Engineer: The target is a DUF6204 family protein from an unclassified Streptomyces, possibly a single domain: MPRSSPPAVEPATGYSQQAGEGMVAHAARAQVTGRFDELEQLLRTRLLDKQHEHDLQFAAFTEDGTFTYTPTLTRFTFRCRIEADADTAVEADDLAAVEAEVMAIVYLTSEKIPFKHLRTTTTCLDDVKIKRPHPQGRRDQHHVHED

The starting minibinder is: QKEEDLEELISIFEEAFKSKDKKLFDEFLEKLKDFISENVYQALYTLIKKLMEIFEKSKKGDKFYKRNAKRILKKIVKFLEFELSDSFDEAEKQ

This is the structural model for those sequences.
């Protein structure tokens, strides 16, 4: 059955609202977490030396991805923002997760960082929630355009 | 030479992706083993299988499929070009 669109269930779908049509999610947020694998001493030293550039205070969902870790050198997180453009929220989340994990693998490998146990989570957020996650949104939204 | 083998591998992947052909995806994965580490291979294998599942279930979305799928494909192709080039450089330095 067309789990994706036409079946009788389509009514519950508003899927065109969620992802594909007027509701392109600029900030489908993807978070790829994983563990460092067997770090040689030179690599440990390099990661500690640069840790201040990858501190959790810099965590952000960026288009190219933002890599963070703590000095314990056990876990890391790669966060990115992916445009999720799909007929349903489920499809959008699935595609975003694949793309984010590809981006993380590319980053880790280019940096020669051994890794294991990657886990990816994604959230396809409506523009309204993403644009105003902070309380200001309610007021700005009311005032913004007014139409 | 090795660059020609990489170009062939990328070509197989692009054709498999465009045609949604499981056999070509499996062929790509089989050939990929020789070019990257086991850990990276296993990670990419899982992702490509997820992509195949998504494509099989999507019965519409030429437009949607093209945009999102093209971004993913470009990232994978770029990664393969970088990884194989970097491997040659590393081996040469030893």
């Amino acid at each position: 059955m067309p789990r994706s669109s036409p079946p009788a269930v389509e009514p519950a779908t508003g899927y065109s609202q969620q992802a594909g049509e007027g509701m392109v999610a600029h900030a489908a947020r993807a978070q790829v977490t994983g563990r460092f694998d067997e770090l040689e001493q030179l690599l440990r030293t390099r990661l500690l030396d640069k840790q201040h550039e990858h501190d959790l205070q810099f965590a952000a969902f960026t288009e190219d991805g933002t890599f963070t870790y703590t000095p314990t050198l056990t876990r890391f997180t790669f966060r990115c923002r992916i445009e999720a453009d799909a007929d349903t929220a489920v499809e959008a989340d699935d595609l975003a997760a694949v793309e984010a994990e590809v981006m993380a693998i590319v980053y880790l490998t280019s940096e020669k960082i051994p890794f294991k146990h990657l886990r990816t989570t994604t959230t396809c957020l409506d523009d309204v929630k993403i644009k105003r996650p902070h309380p200001q949104g309610r007021r700005d939204q009311h005032h913004v355009h007014e139409d | 030479q090795k660059e020609e083998d990489l170009e062939e591998l990328i070509s197989i992947f692009e054709e498999a992706f465009k045609s949604k052909d499981k056999k070509l995806f499996d062929e790509f994965l089989e050939k990929l083993k020789d070019f990257i580490s086991e850990n990276v291979y296993q990670a990419l294998y899982t992702l490509i299988k997820k992509l195949m599942e998504i494509f099989e279930k999507s019965k519409k979305g030429d437009k949607f499929y093209k945009r999102n799928a093209k971004r993913i494909l470009k990232k994978i192709v770029k990664f393969l070009e970088f990884e194989l080039s970097d491997s040659f450089d590393e081996a040469e330095k030893q």

Analyst: Every structure and every effect on binding here is computed, not measured.

Engineer: Following F64→V in a binder loop, with R71→L and I76→A in helix 4, how does binding compare with the starting sequence?

Analyst: It is predicted to be far worse, with no reliable bound structure. F64 originally rests against the target's A86 and L95, I76 meets its V102, and R71 bonds to its E99 and E83 backbone. Less hydrophobic bulk and a lost charge could both matter, but the mutations can't be separated.

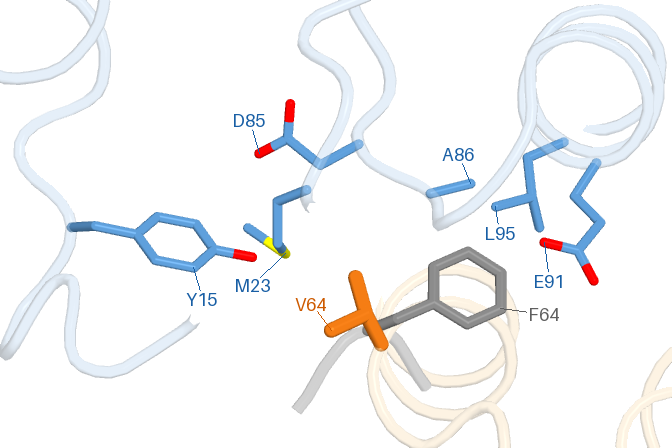
F64→V near target A86 and L95, with the old side chain gray, the new one orange and target residues blue. Only one of the repeated predictions is pictured each time, with dashes for its possible hydrogen bonds; the description keeps to bonds found in a majority of the models.

Engineer: Are K60→R in that loop and E83→Q in the binder's helix 4 tolerated without loss of affinity?

Analyst: Yes, and predicted affinity even improves. R60 keeps the salt bridge to target D87 but loses the one to E91, while Q83, like the glutamate, only grazes target T109. Binder V40 gains contact with target F115, and binder E90 loses its bridge to K112. These contacts don't clearly explain the gain. This design becomes the parent sequence, the best so far.

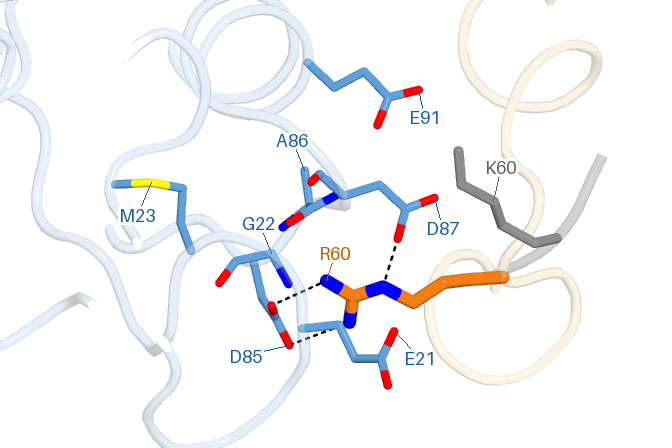
K60→R near target D87 and E91.

Engineer: Tighter or looser binding after R67→N in helix 4?

Analyst: Neither, really, in the prediction. The neutral asparagine gives up a salt bridge to target D85, so that pairing seems dispensable. The parent sequence stays.

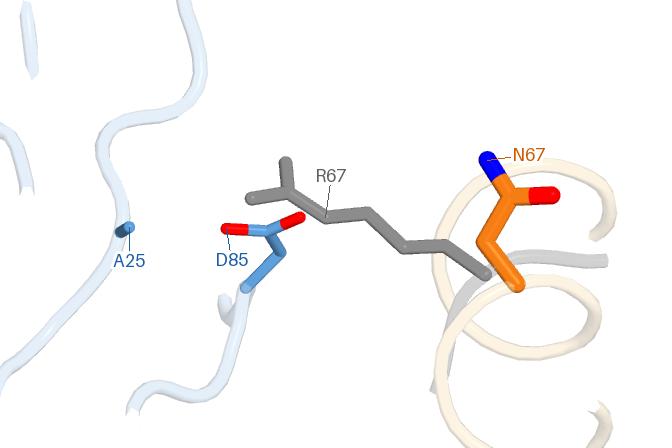
R67→N near target A25 and D85.

Engineer: Tell me whether I54→R in helix 3 affects binding.

Analyst: It seems to: modelled binding weakens. Isoleucine lies against target D94 and L95, whereas arginine keeps only D94 and forms no salt bridge. Binder L47 and I76 also lose hold of target V98 and V102. A long, charged side chain probably covers this greasy patch poorly.

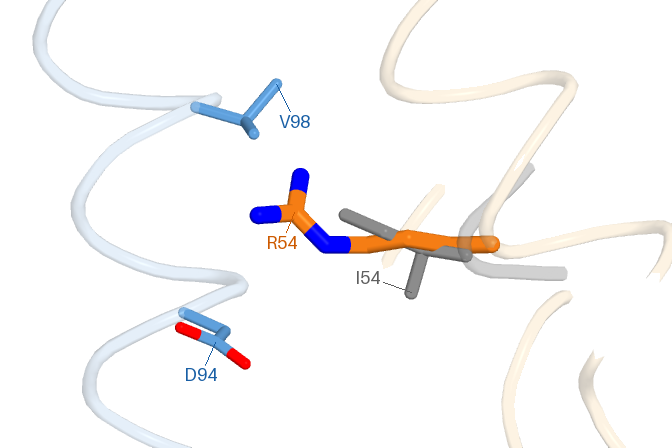
I54→R near target D94 and V98, with the old binder laid onto the new pose.

Engineer: Would ordering K66→T in helix 4 give me a better binder than I have now?

Analyst: Yes, a far better one by prediction. Lysine has no stable contact, and threonine only brushes target D85, A86 and L95, but the binder repositions. Its K50 pairs with target E101, N68 bonds to the target's E83 backbone, and I72 reaches L95. The gain may come from that reseating. This is the new parent sequence.

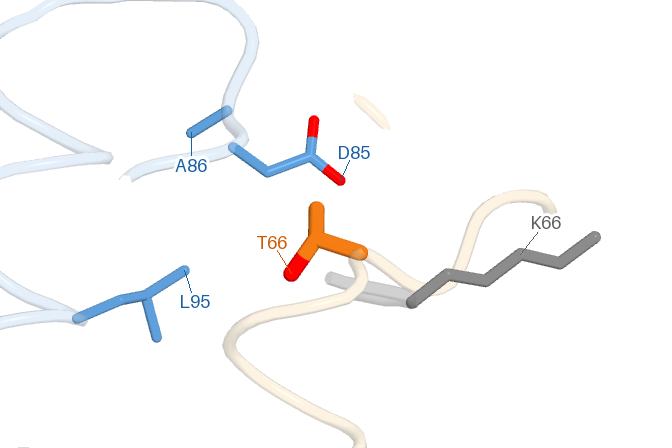
K66→T near target D85, A86 and L95, with the old binder laid onto the new pose.

Engineer: Following T66→V, how does the binder compare with that parent sequence?

Analyst: It is expected to bind far worse. Valine loses threonine's light contacts, although binder Y65 now engages target E91 and L95. The two side chains are similar in shape, so the hydroxyl may matter. T66 stays.

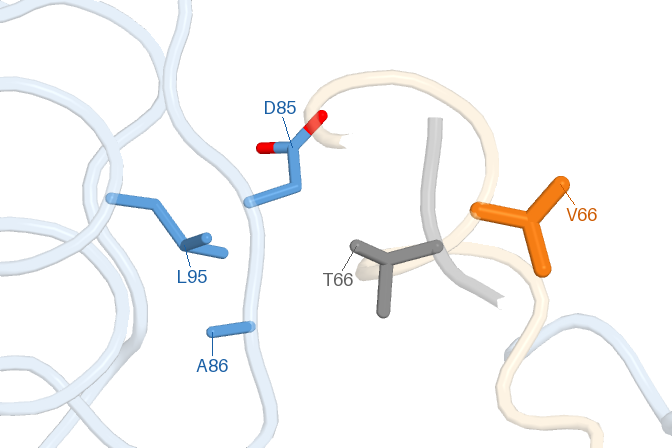
T66→V near target D85, A86 and L95.

Engineer: Is A43→Q in helix 3 tolerated?

Analyst: No, much of the predicted affinity is lost. Alanine nestles against target I105 and F115, while glutamine trades I105 for L118. The binder shifts, separating its K50 from target E101 and its I72 from L95. There seems to be room only for something small.

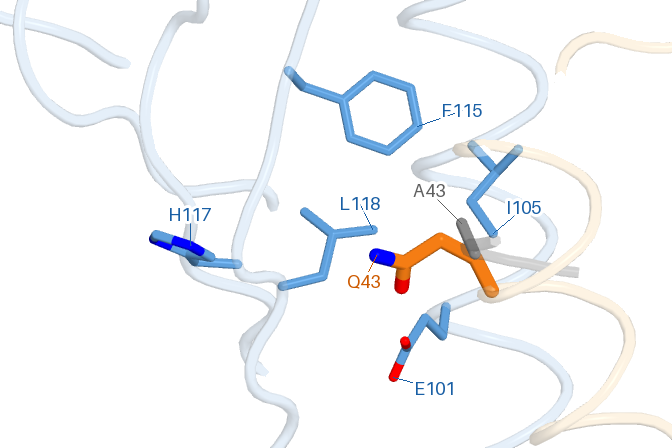
A43→Q near target I105, F115 and L118.

Engineer: Tighter or looser after I72→Q in helix 4?

Analyst: Far looser, as modelled, with no dependable docking arrangement. Isoleucine covers target L95, V98 and E99, and a polar amide probably cannot replace that largely hydrophobic fit.

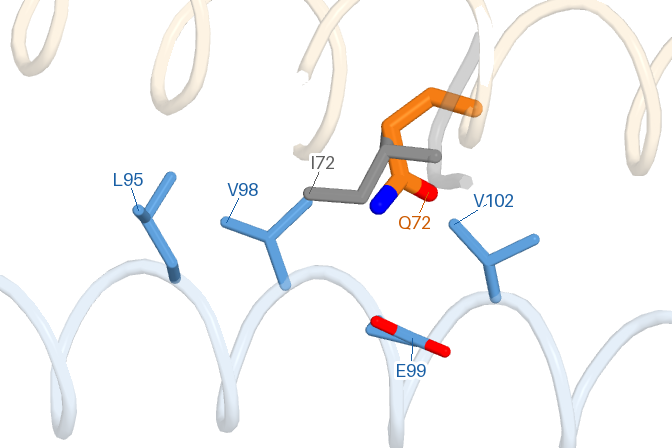
I72→Q near target L95, V98 and E99.

Engineer: Tell me whether L51→V in helix 3 changes binding.

Analyst: It seems to: computed binding weakens. Leucine lightly touches target L95 and V98, but the shorter valine reaches only V98. Binder N68 also loses its bond to the target's E83 backbone. Even marginal packing may count here.

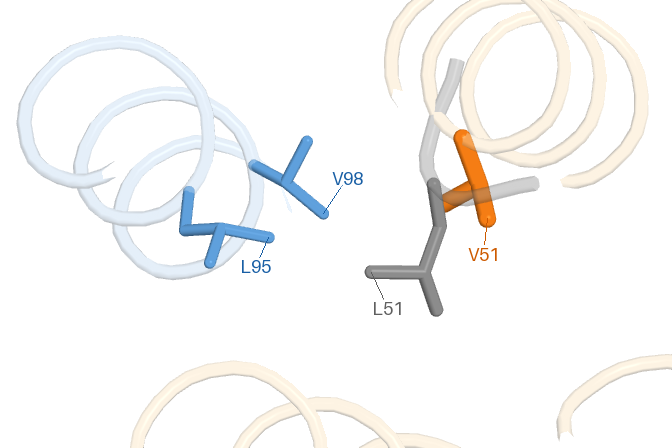
L51→V near target L95 and V98.

Engineer: Would ordering the loop mutation G61→P, with N68→A and K70→Q in helix 4, give me a better binder?

Analyst: Yes, a better one is predicted. Positions 61 and 70 make no lasting target contact before or after. Alanine gives up asparagine's side-chain hydrogen bonds, yet still sits against target A84 and L95 and bonds to D85 through its backbone. Binder K75 gains target V102. Proline might stiffen the loop and alanine favors helices, but no single mutation can be credited. All three enter the parent sequence.

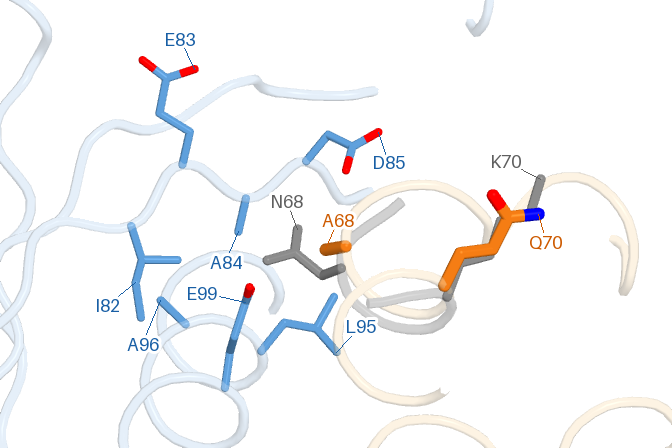
N68→A and K70→Q near target A84, D85 and L95.

Engineer: Following Q1→N at the binder's N-terminus, how does binding compare?

Analyst: It is predicted to be comparable. Neither amide engages the target, and losing binder N39's bond to target F115 and F79's contact with I105 has no apparent cost. The parent sequence stands.

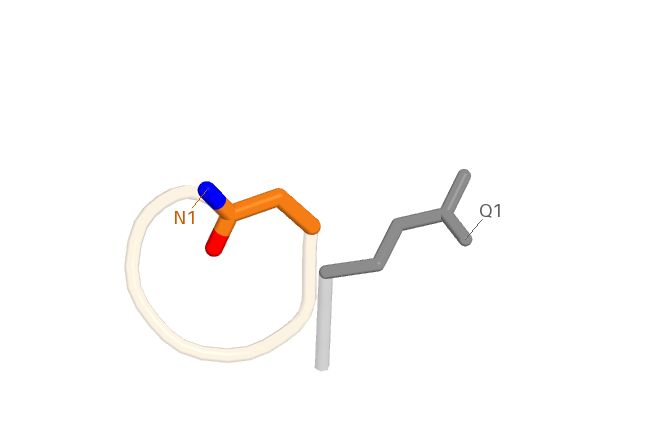
Q1→N, with no target residue close enough to draw.

Engineer: Is K75→S in helix 4 tolerated?

Analyst: No, predicted affinity drops sharply. Lysine lays its carbon chain along target E99, V102 and M103 and forms a salt bridge with E99. Serine merely skims V102 and V106, probably lacking both the reach and the charge needed.

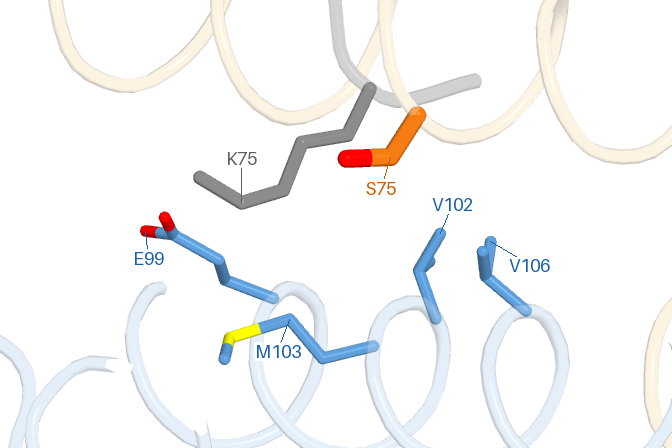
K75→S near target E99, V102, M103 and V106.

Engineer: Tighter or looser with L44→K in helix 3, F64→Y in the loop and I72→L in helix 4?

Analyst: Far looser in the prediction, and the bound structure is uncertain. In the parent sequence, L44 meets target I105, I72 covers L95, V98 and E99, and F64 no longer has a steady partner. A charge beside I105 or altered branching at 72 could hurt, but neither is isolated.

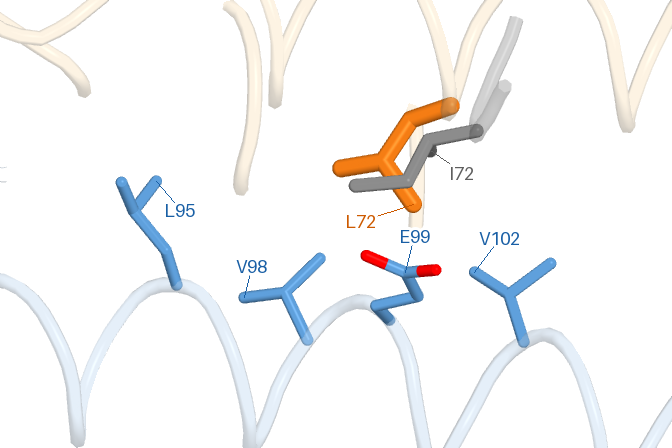
I72→L near target L95, V98 and E99.

Engineer: Tell me whether I54→Y in helix 3, with K59→R in the loop, affects binding.

Analyst: They seem to: modelled binding weakens greatly. Tyrosine keeps target L95 but exchanges D94 for E91, while position 59 stays out of contact. As with arginine, a larger residue at 54 may fit badly, though K59→R could contribute.

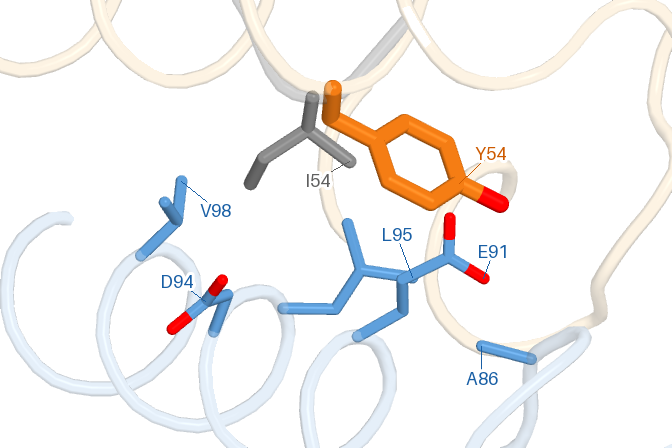
I54→Y near target E91, D94 and L95.

Engineer: Would ordering E38→K in helix 3 give me a better binder?

Analyst: No, an equivalent one is expected. Neither charge finds a stable partner. Binder N39 gains a hydrogen bond to target D37 and binder A68 loses target A84, with no evident net effect. E38 stays.

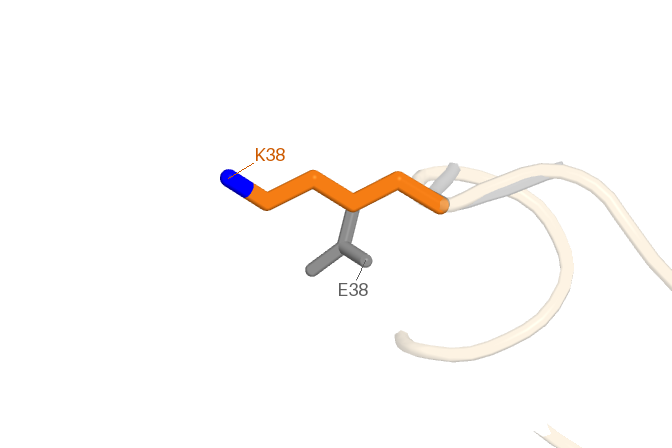
E38→K, with no target residue close enough to draw.

Engineer: Following I72→Y and F82→T, both in helix 4, how does binding compare with the parent sequence?

Analyst: It is computed to be far worse. Tyrosine keeps isoleucine's partners and adds a bond to the target's L95 backbone, but binder I54 loses L95 and A68 loses A84 and D85. Threonine also gives up phenylalanine's contact with target S110. The ring at 72 may crowd its neighbors, though either mutation could be responsible.

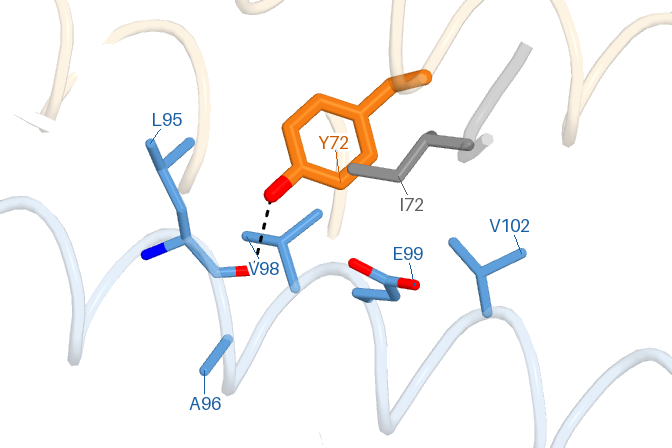
I72→Y near target L95, V98 and E99.

Engineer: Are L6→I and S11→N in helix 1, with K74→T in helix 4, tolerated?

Analyst: Yes, with predicted affinity about unchanged. None holds a target contact before or after. The binder shifts, bonding its N39 to target D37 and its T66 to the D85 backbone, without evident benefit. The parent sequence is kept.

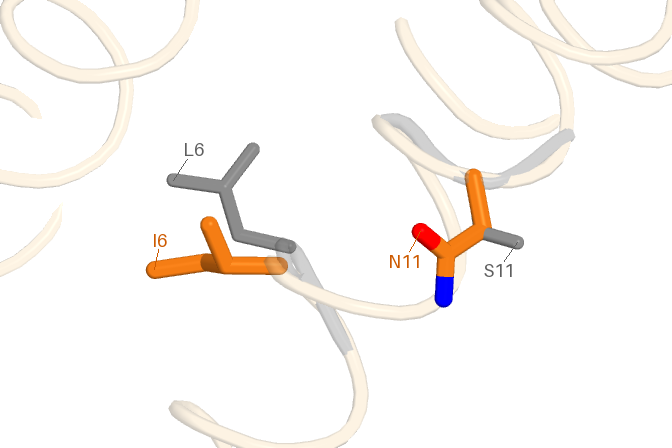
L6→I and S11→N, with the old binder laid onto the new pose and no target residue close enough to draw.

Engineer: Which design is best overall?

Analyst: The one carrying K60→R, G61→P, K66→T, N68→A, K70→Q and E83→Q. It has a confidently modelled interface and is predicted to bind far better than the start: QKEEDLEELISIFEEAFKSKDKKLFDEFLEKLKDFISENVYQALYTLIKKLMEIFEKSKRPDKFYTRAAQRILKKIVKFLEFQLSDSFDEAEKQ

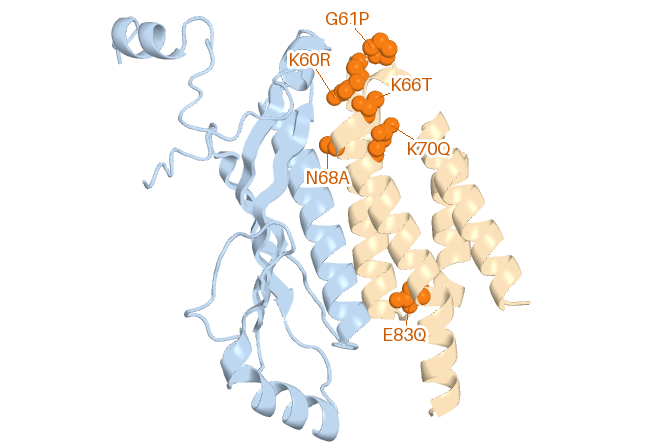
The final complex, target pale blue and binder pale orange, with side chains that differ from the start as orange spheres.

Engineer: What does this target want from a binder?

Analyst: The predictions favor close hydrophobic packing by binder helices 3 and 4 along the target's L95, V98, V102 and I105. That means isoleucine at binder positions 54 and 72, leucine at 51 and a small residue at 43, with L44, L47, I76, F79 and F82 completing the surface.

They also favor a long, positive side chain at 75 facing target E99, and threonine over lysine or valine at 66. Binder R71 and K50 pair with target E99 and E101, though neither is tested alone, while the salt bridge from 67 appears optional. Avoid enlarging 43 or 54, shortening 51 or 75, and putting polar side chains into the hydrophobic center at 72.